# Fitting a minibinder to the helices and strands of a PadR family regulator

The site on this DNA-binding PadR family transcriptional regulator posed a mixed chemical problem. Tyrosines and aliphatic side chains lay beside exposed backbone and positively charged lysine and arginines, so a binder had to cover nonpolar surface without stranding polar groups.

Target sequence: MSTSLTRNSFWILTALAQGRRHGYDIMREVASLSDGGVVLKATSLYAALERLAGEGLIVSDGEEIVDGRARRYYRLTDEGGDALDEEVRALEARAAIAKARMNALRRLKAGPARPARARGATA

Starting minibinder, 83 residues: MSEEEIQKMVDAAEKLAKGGVSAKEIFKGLSDDEKNLAMVLSMMFDSSEDDLVDGLKEQLKSLSEEDARRLAKAYVERRKENQ

Computed backbone of the complex, before any changes:
Amino acid sequence: MSTSLTRNSFWILTALAQGRRHGYDIMREVASLSDGGVVLKATSLYAALERLAGEGLIVSDGEEIVDGRARRYYRLTDEGGDALDEEVRALEARAAIAKARMNALRRLKAGPARPARARGATA
Amino acid sequence: MSEEEIQKMVDAAEKLAKGGVSAKEIFKGLSDDEKNLAMVLSMMFDSSEDDLVDGLKEQLKSLSEEDARRLAKAYVERRKENQ
């Protein structure tokens, strides 16, 4: 089963990994965590929250009532945490492949620089 | 921005914040920009007028400072009426 996360979903789940948050706070945290790379429209955030809840990756976790208005909080589910973990592992794997290719390219241009690596199979 | 547009967004924001009606039903007859601004207001229902202005302008860059202030002020006034 594919658990690939969209870019927006990745940051939303990341924002919830440290505790429950209400909608506006999620929007601010996503912008902060992504260093401005993801700035969600409020309607896009609302739609993403509904979709992620429907997929079981997040869940409503209480309300704060202020003058008859509800501040709804969301939290990450266990399934949401697993999806985030899997995406992190996928991102790390992709980065490792690219880094290896860039290191090989550097060796071809500069000649062998580090033949004795500490990591790997056998010495 | 007309006063009618402002009141339409404020009405939608109150309904979104209070719950009980689906966003799909609330958004009937609103443009995409109006939907977005109404959602911002609802998420920031207890924020100051100044914070609302900042949030509205962040969410719609074409929105003038004057119109953002008019909308925020109308929403703050609606909150006082419902206290």

Every structure and every effect on binding described here came from computation, not from measurement. Each variant was built on the best design so far and compared with it.

## The central loop and neighbouring helices

The first variant carried Gln59Tyr in binder helix 4, where the glutamine had hydrogen-bonded to the backbone of target Leu40 and Ala42 and rested against Lys41. Computed binding went down sharply. No reliable bound structure emerged, possibly because a bulky ring could not replace an amide that both donates and accepts hydrogen bonds.

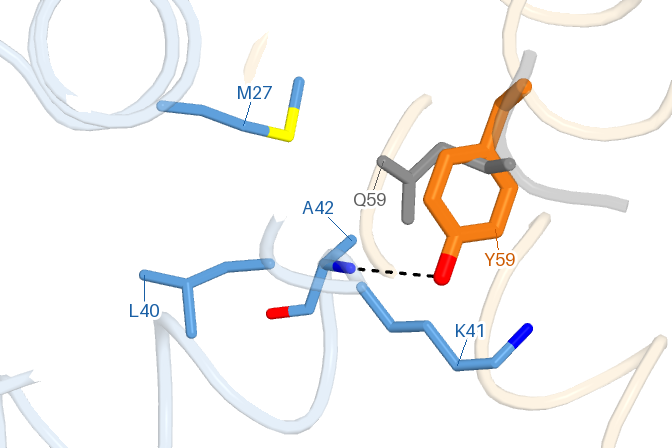
Gln59Tyr, with the old side chain in gray, the new one in orange, and target Met27, Leu40, Lys41 and Ala42 in blue. The close-ups each come from a single predicted structure, whose polar contacts are dashed; only those that persist from model to model count as bonds in the text.

Met39Tyr changed a helix 3 residue that lay against target Ala42, Thr43 and Tyr46. The substitution was predicted to be neutral and was not kept. Tyrosine touched the same residues, suggesting that another large, mostly nonpolar side chain could do the same job.

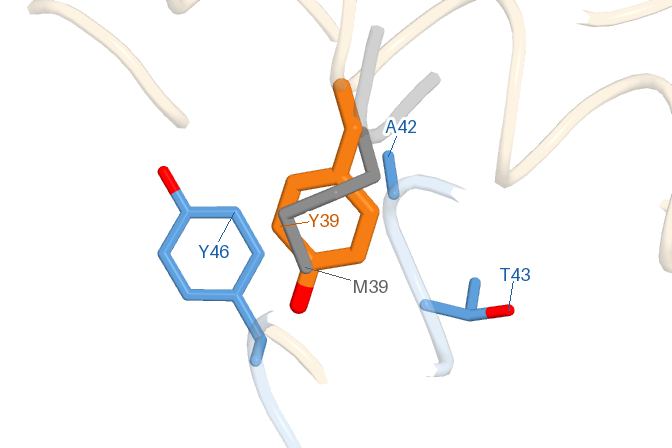
Met39Tyr beside target Ala42, Thr43 and Tyr46.

Asn36Trp and Met43Phe came together in helix 3. Asn36 had touched target Lys41 and hydrogen-bonded to the backbone of Ala42 and Thr43, while Met43 had contacted target Tyr24, Ala42 and Leu45. The pair was predicted to be strongly deleterious, and the binder could not be placed with confidence. Lost hydrogen bonds or crowding by either ring could have been responsible.

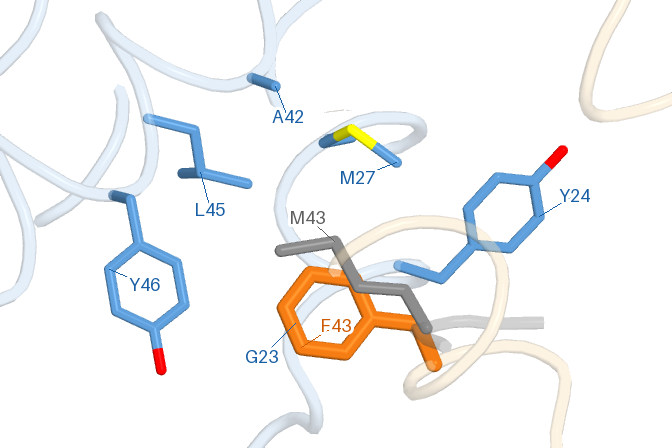
Met43Phe among target Gly23, Tyr24, Met27, Ala42, Leu45 and Tyr46.

In the following binder loop, Met44Tyr replaced a methionine that leaned on target Tyr24. Computed binding went down. The tyrosine reached target Met27 as well as Tyr24, but binder Ala17 lost its backbone hydrogen bond to target Ala70. The local gain may have cost a better fit elsewhere.

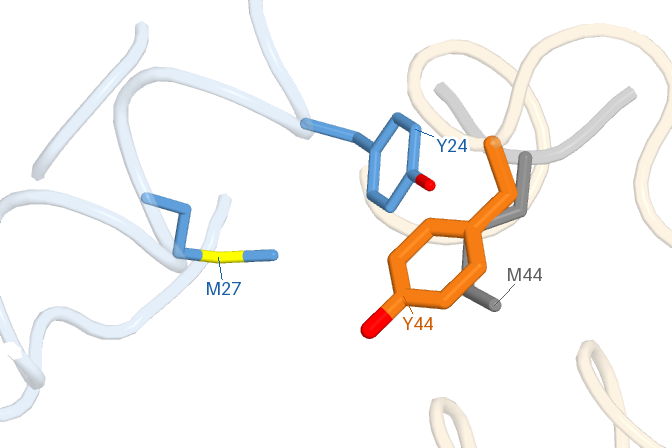
Met44Tyr with target Tyr24 and Met27.

## The flanks at target Arg69 and Lys41

Glu14Tyr and Ala17Glu were combined in helix 1. Glu14 had formed a salt bridge with target Arg69, and Ala17 had touched that arginine while bonding to the backbone of target Ala70. The predicted effect was neutral, so the starting design stayed. Tyr14 made no lasting contact, but Glu17 took over the salt bridge, which perhaps offset the losses.

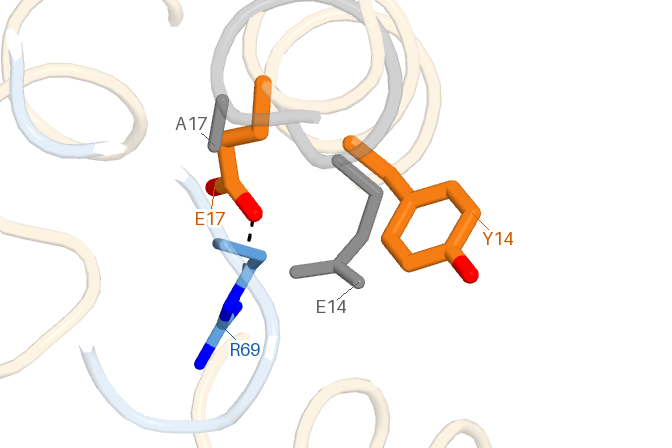
Ala17Glu and Glu14Tyr around target Arg69.

The next variant paired Glu58Leu in helix 4 with Leu60Glu in the adjoining loop. Glu58 had only grazed target Val39, and Leu60 had no consistent partner. Computed binding went up, and both substitutions were carried forward. Leu58 settled against target Val39, while Glu60 formed a salt bridge with target Lys41. Each side chain now seemed to match its neighbour's chemistry, although their contributions could not be separated.

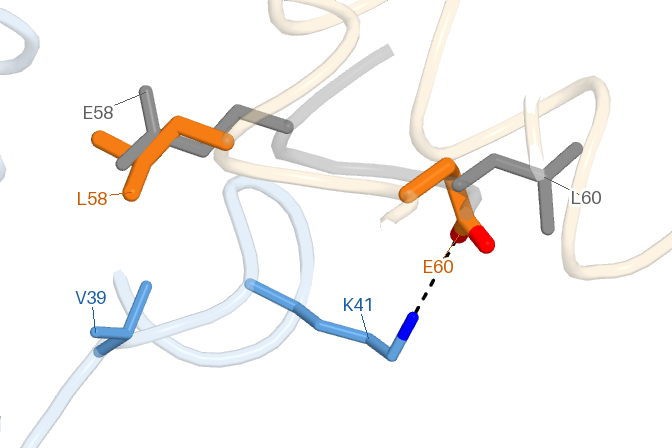
Glu58Leu and Leu60Glu with target Val39 and Lys41.

## The target's Tyr46 helix and arginine-bearing strands

Met39Arg put a charge where the binder's methionine had covered target Ala42, Thr43 and Tyr46. It was predicted to be strongly deleterious. Arginine no longer touched Thr43 and, unlike the uncharged tyrosine tried earlier, probably paid heavily for shedding water against this patch.

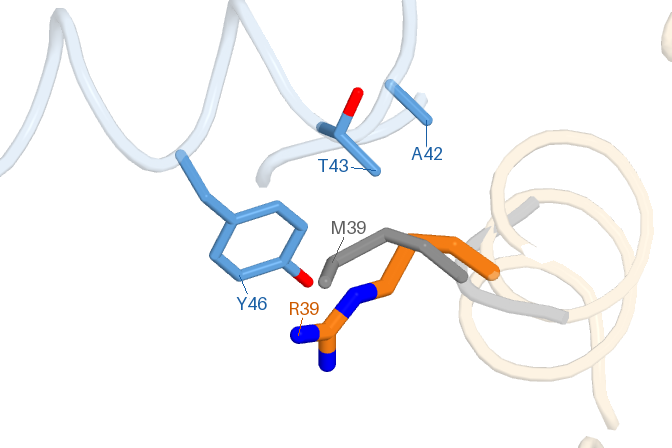
Met39Arg beside target Ala42, Thr43 and Tyr46.

Asp46Gln altered a binder loop residue that had formed a salt bridge with target Arg71. Computed binding went down. Glutamine hydrogen-bonded to Arg71 and touched target Val66, but these contacts apparently did not make up for the lost charge pairing.

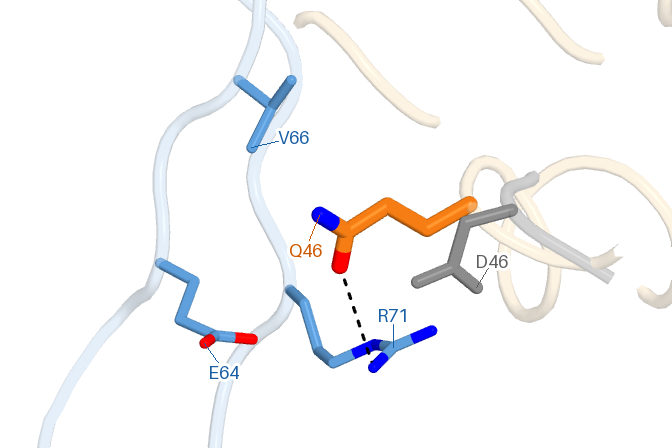
Asp46Gln with target Glu64, Val66 and Arg71.

In the same loop, Phe45Gly was joined by Ser47Asp. Phe45 had lain across target Arg69, Ala70 and Arg71, whereas Ser47 had no stable contact. Computed binding fell steeply. Asp47 gained a salt bridge to target Arg71, but Gly45 scarcely reached Arg69, and binder Glu14 and Lys18 lost hold of that arginine. Removal of the ring was a plausible cause, though this variant did not isolate it.

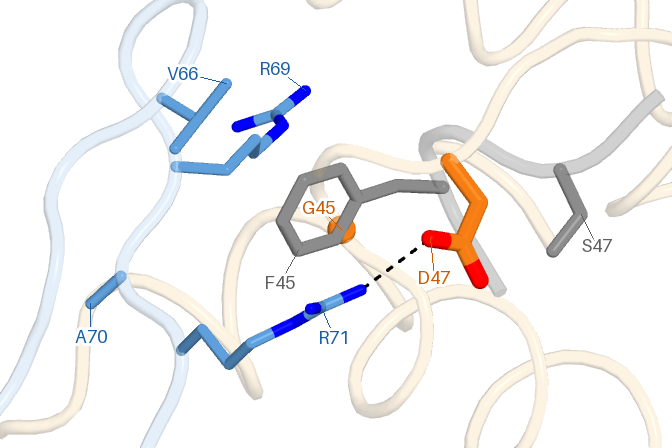
Phe45Gly and Ser47Asp with target Val66, Arg69, Ala70 and Arg71.

Met39Ile and Asp46Glu changed both the methionine on target Ala42, Thr43 and Tyr46 and the aspartate paired with target Arg71. Together they were predicted to be deleterious. Glu46 preserved the salt bridge, while Ile39 missed target Tyr46. Either the shorter reach of isoleucine or the extra length of glutamate might have hurt the fit.

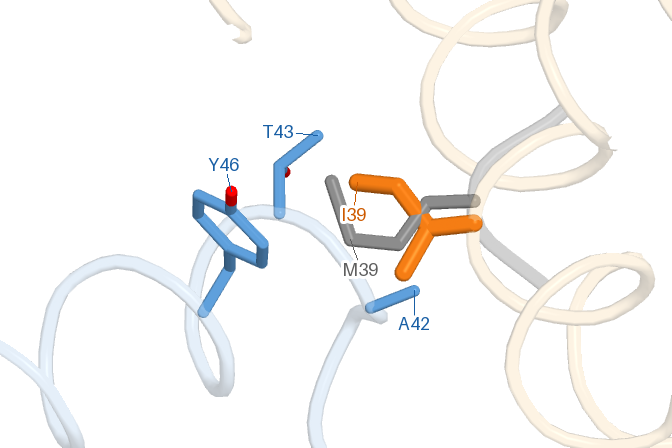
Met39Ile beside target Ala42, Thr43 and Tyr46.

Ala17Met lengthened the binder residue that sat against target Arg69 and shared a backbone hydrogen bond with Ala70. A large drop in computed binding followed. Methionine only brushed Arg69, and both the backbone bond and binder Glu14's salt bridge disappeared. Since glutamate had been tolerated here alongside Glu14Tyr, the trouble may have been added bulk without a compensating charge.

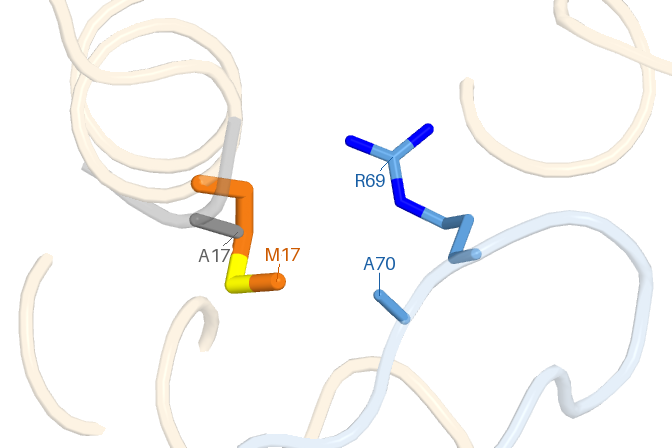
Ala17Met near target Arg69 and Ala70, with the old binder laid onto the new pose.

Phe45Glu exchanged the binder's ring on target Arg69, Ala70 and Arg71 for an acid. This was predicted to be strongly deleterious. Of those residues, glutamate touched only Arg69, and it formed no salt bridge. Arginines offer flat faces and aliphatic stems as well as charge, and these probably suited phenylalanine better.

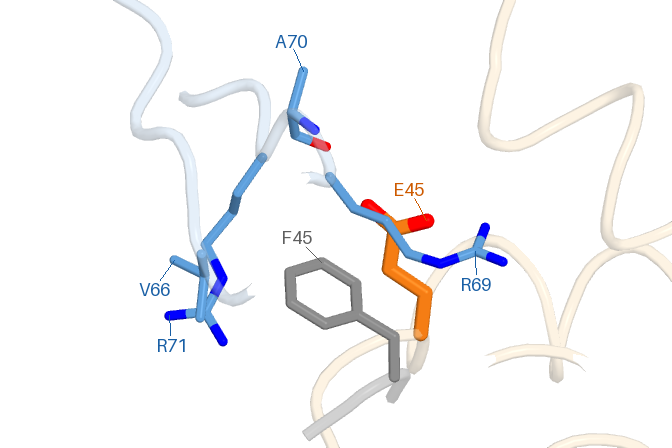
Phe45Glu with target Val66, Arg69, Ala70 and Arg71.

## Around target Tyr46, Tyr24 and Met27

Ala23Ile enlarged a helix 2 residue that had touched target Tyr46 at the start but made no steady contact in the best design so far. Computed binding went up, and the substitution was kept. Isoleucine rested on Tyr46, likely because its larger nonpolar side chain spanned a gap that alanine could not reliably close.

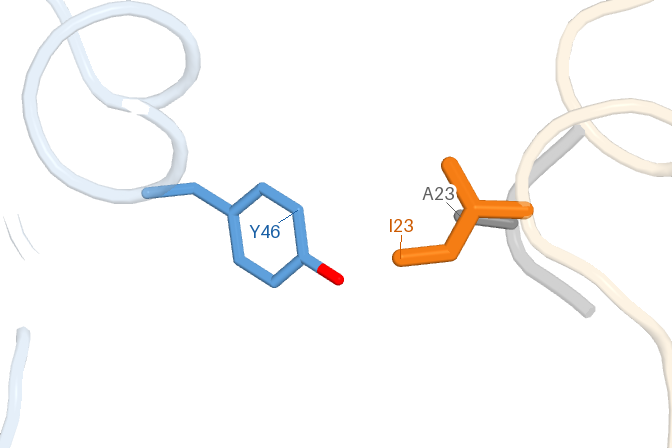
Ala23Ile beside target Tyr46.

Ala17His and Gln59Trp were then tried together. Ala17 had engaged target Arg69 and Ala70, while Gln59 had touched target Met27 and Lys41 and bonded to the backbone of Leu40 and Ala42. The combination was predicted to be severely deleterious and yielded no trustworthy complex. Either ring might have disrupted backbone hydrogen bonding, but there were no contacts to show this.

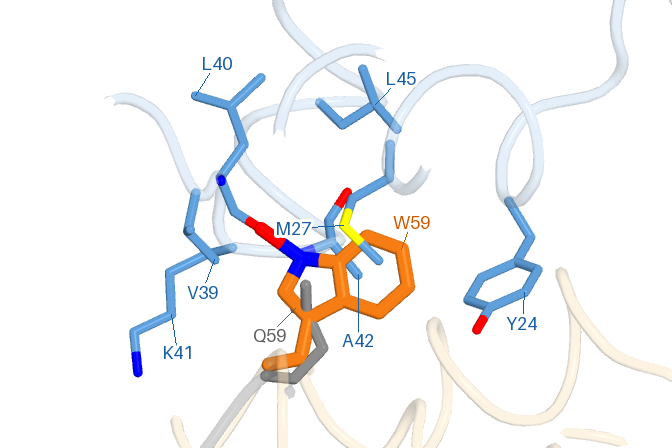
Gln59Trp among target Tyr24, Met27, Val39, Leu40, Lys41, Ala42 and Leu45.

Val40Leu extended a helix 3 side chain that had hardly reached target Ala42. It was predicted to be beneficial and was carried forward. The leucine met target Tyr24 and Met27, while binder Gln59 gave up its contact with Met27. An extra carbon apparently let the binder cover this nonpolar surface more fully.

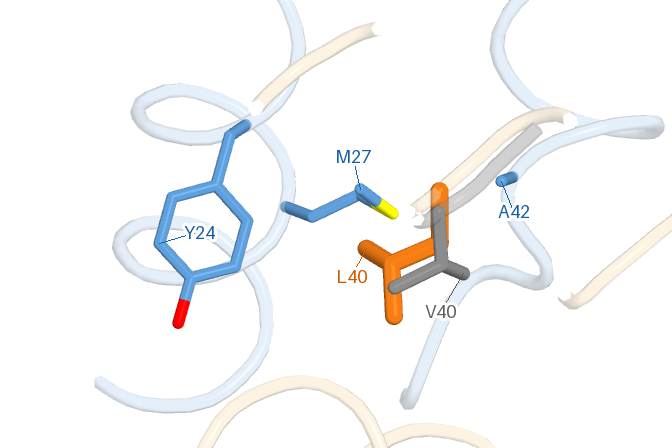
Val40Leu with target Tyr24, Met27 and Ala42.

## The strand surface at target Val66

Phe45Tyr added a hydroxyl to the binder ring that by then contacted target Val66, Arg69, Ala70 and Arg71. Computed binding went down sharply, so phenylalanine stayed. Tyrosine hydrogen-bonded to the Val66 backbone and still touched Arg69, but lost Ala70 and Arg71. Accommodating the hydroxyl may have pulled the ring out of its seat.

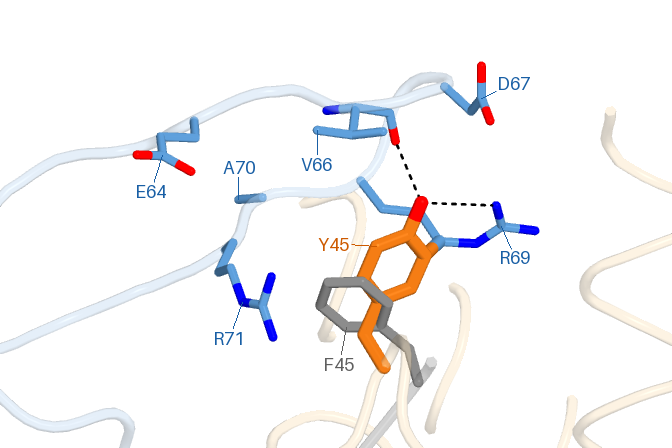
Phe45Tyr with target Glu64, Val66, Asp67, Arg69, Ala70 and Arg71.

## The interface as a whole

The best design overall combined Ala23Ile, Val40Leu, Glu58Leu and Leu60Glu. Its computed binding was far better than that of the start, and its interface was modelled with confidence.

Final sequence: MSEEEIQKMVDAAEKLAKGGVSIKEIFKGLSDDEKNLAMLLSMMFDSSEDDLVDGLKLQEKSLSEEDARRLAKAYVERRKENQ

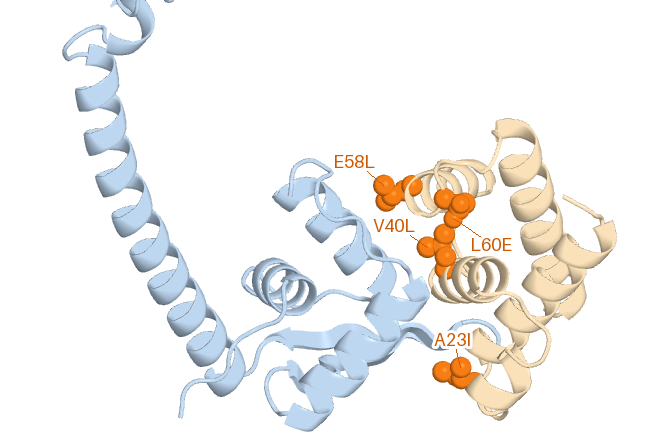
The final complex, with the target in pale blue, the binder in pale orange and side chains that differ from the start as orange spheres.

At the target's strands, the predictions favored phenylalanine at binder position 45, alanine at 17, and the acids Glu14 and Asp46 facing target Arg69 and Arg71. Along the target backbone from Leu40 to Thr43, they favored keeping the binder amides Gln59 and Asn36, although Asn36 was never changed alone.

Over the target's helices, they favored a long, uncharged side chain at binder position 39, the existing methionines at 43 and 44, and added aliphatic reach from Ile23 and Leu40. Binder Leu58 and Glu60 were favored as a pair, though the Glu60 salt bridge was not among the final contacts.

The predictions argued against aromatic rings at binder position 59, arginine at 39, methionine at 17, tyrosine at 44 and loss of the charge at 46. They also disfavored every replacement tried for binder Phe45, even one as similar as tyrosine.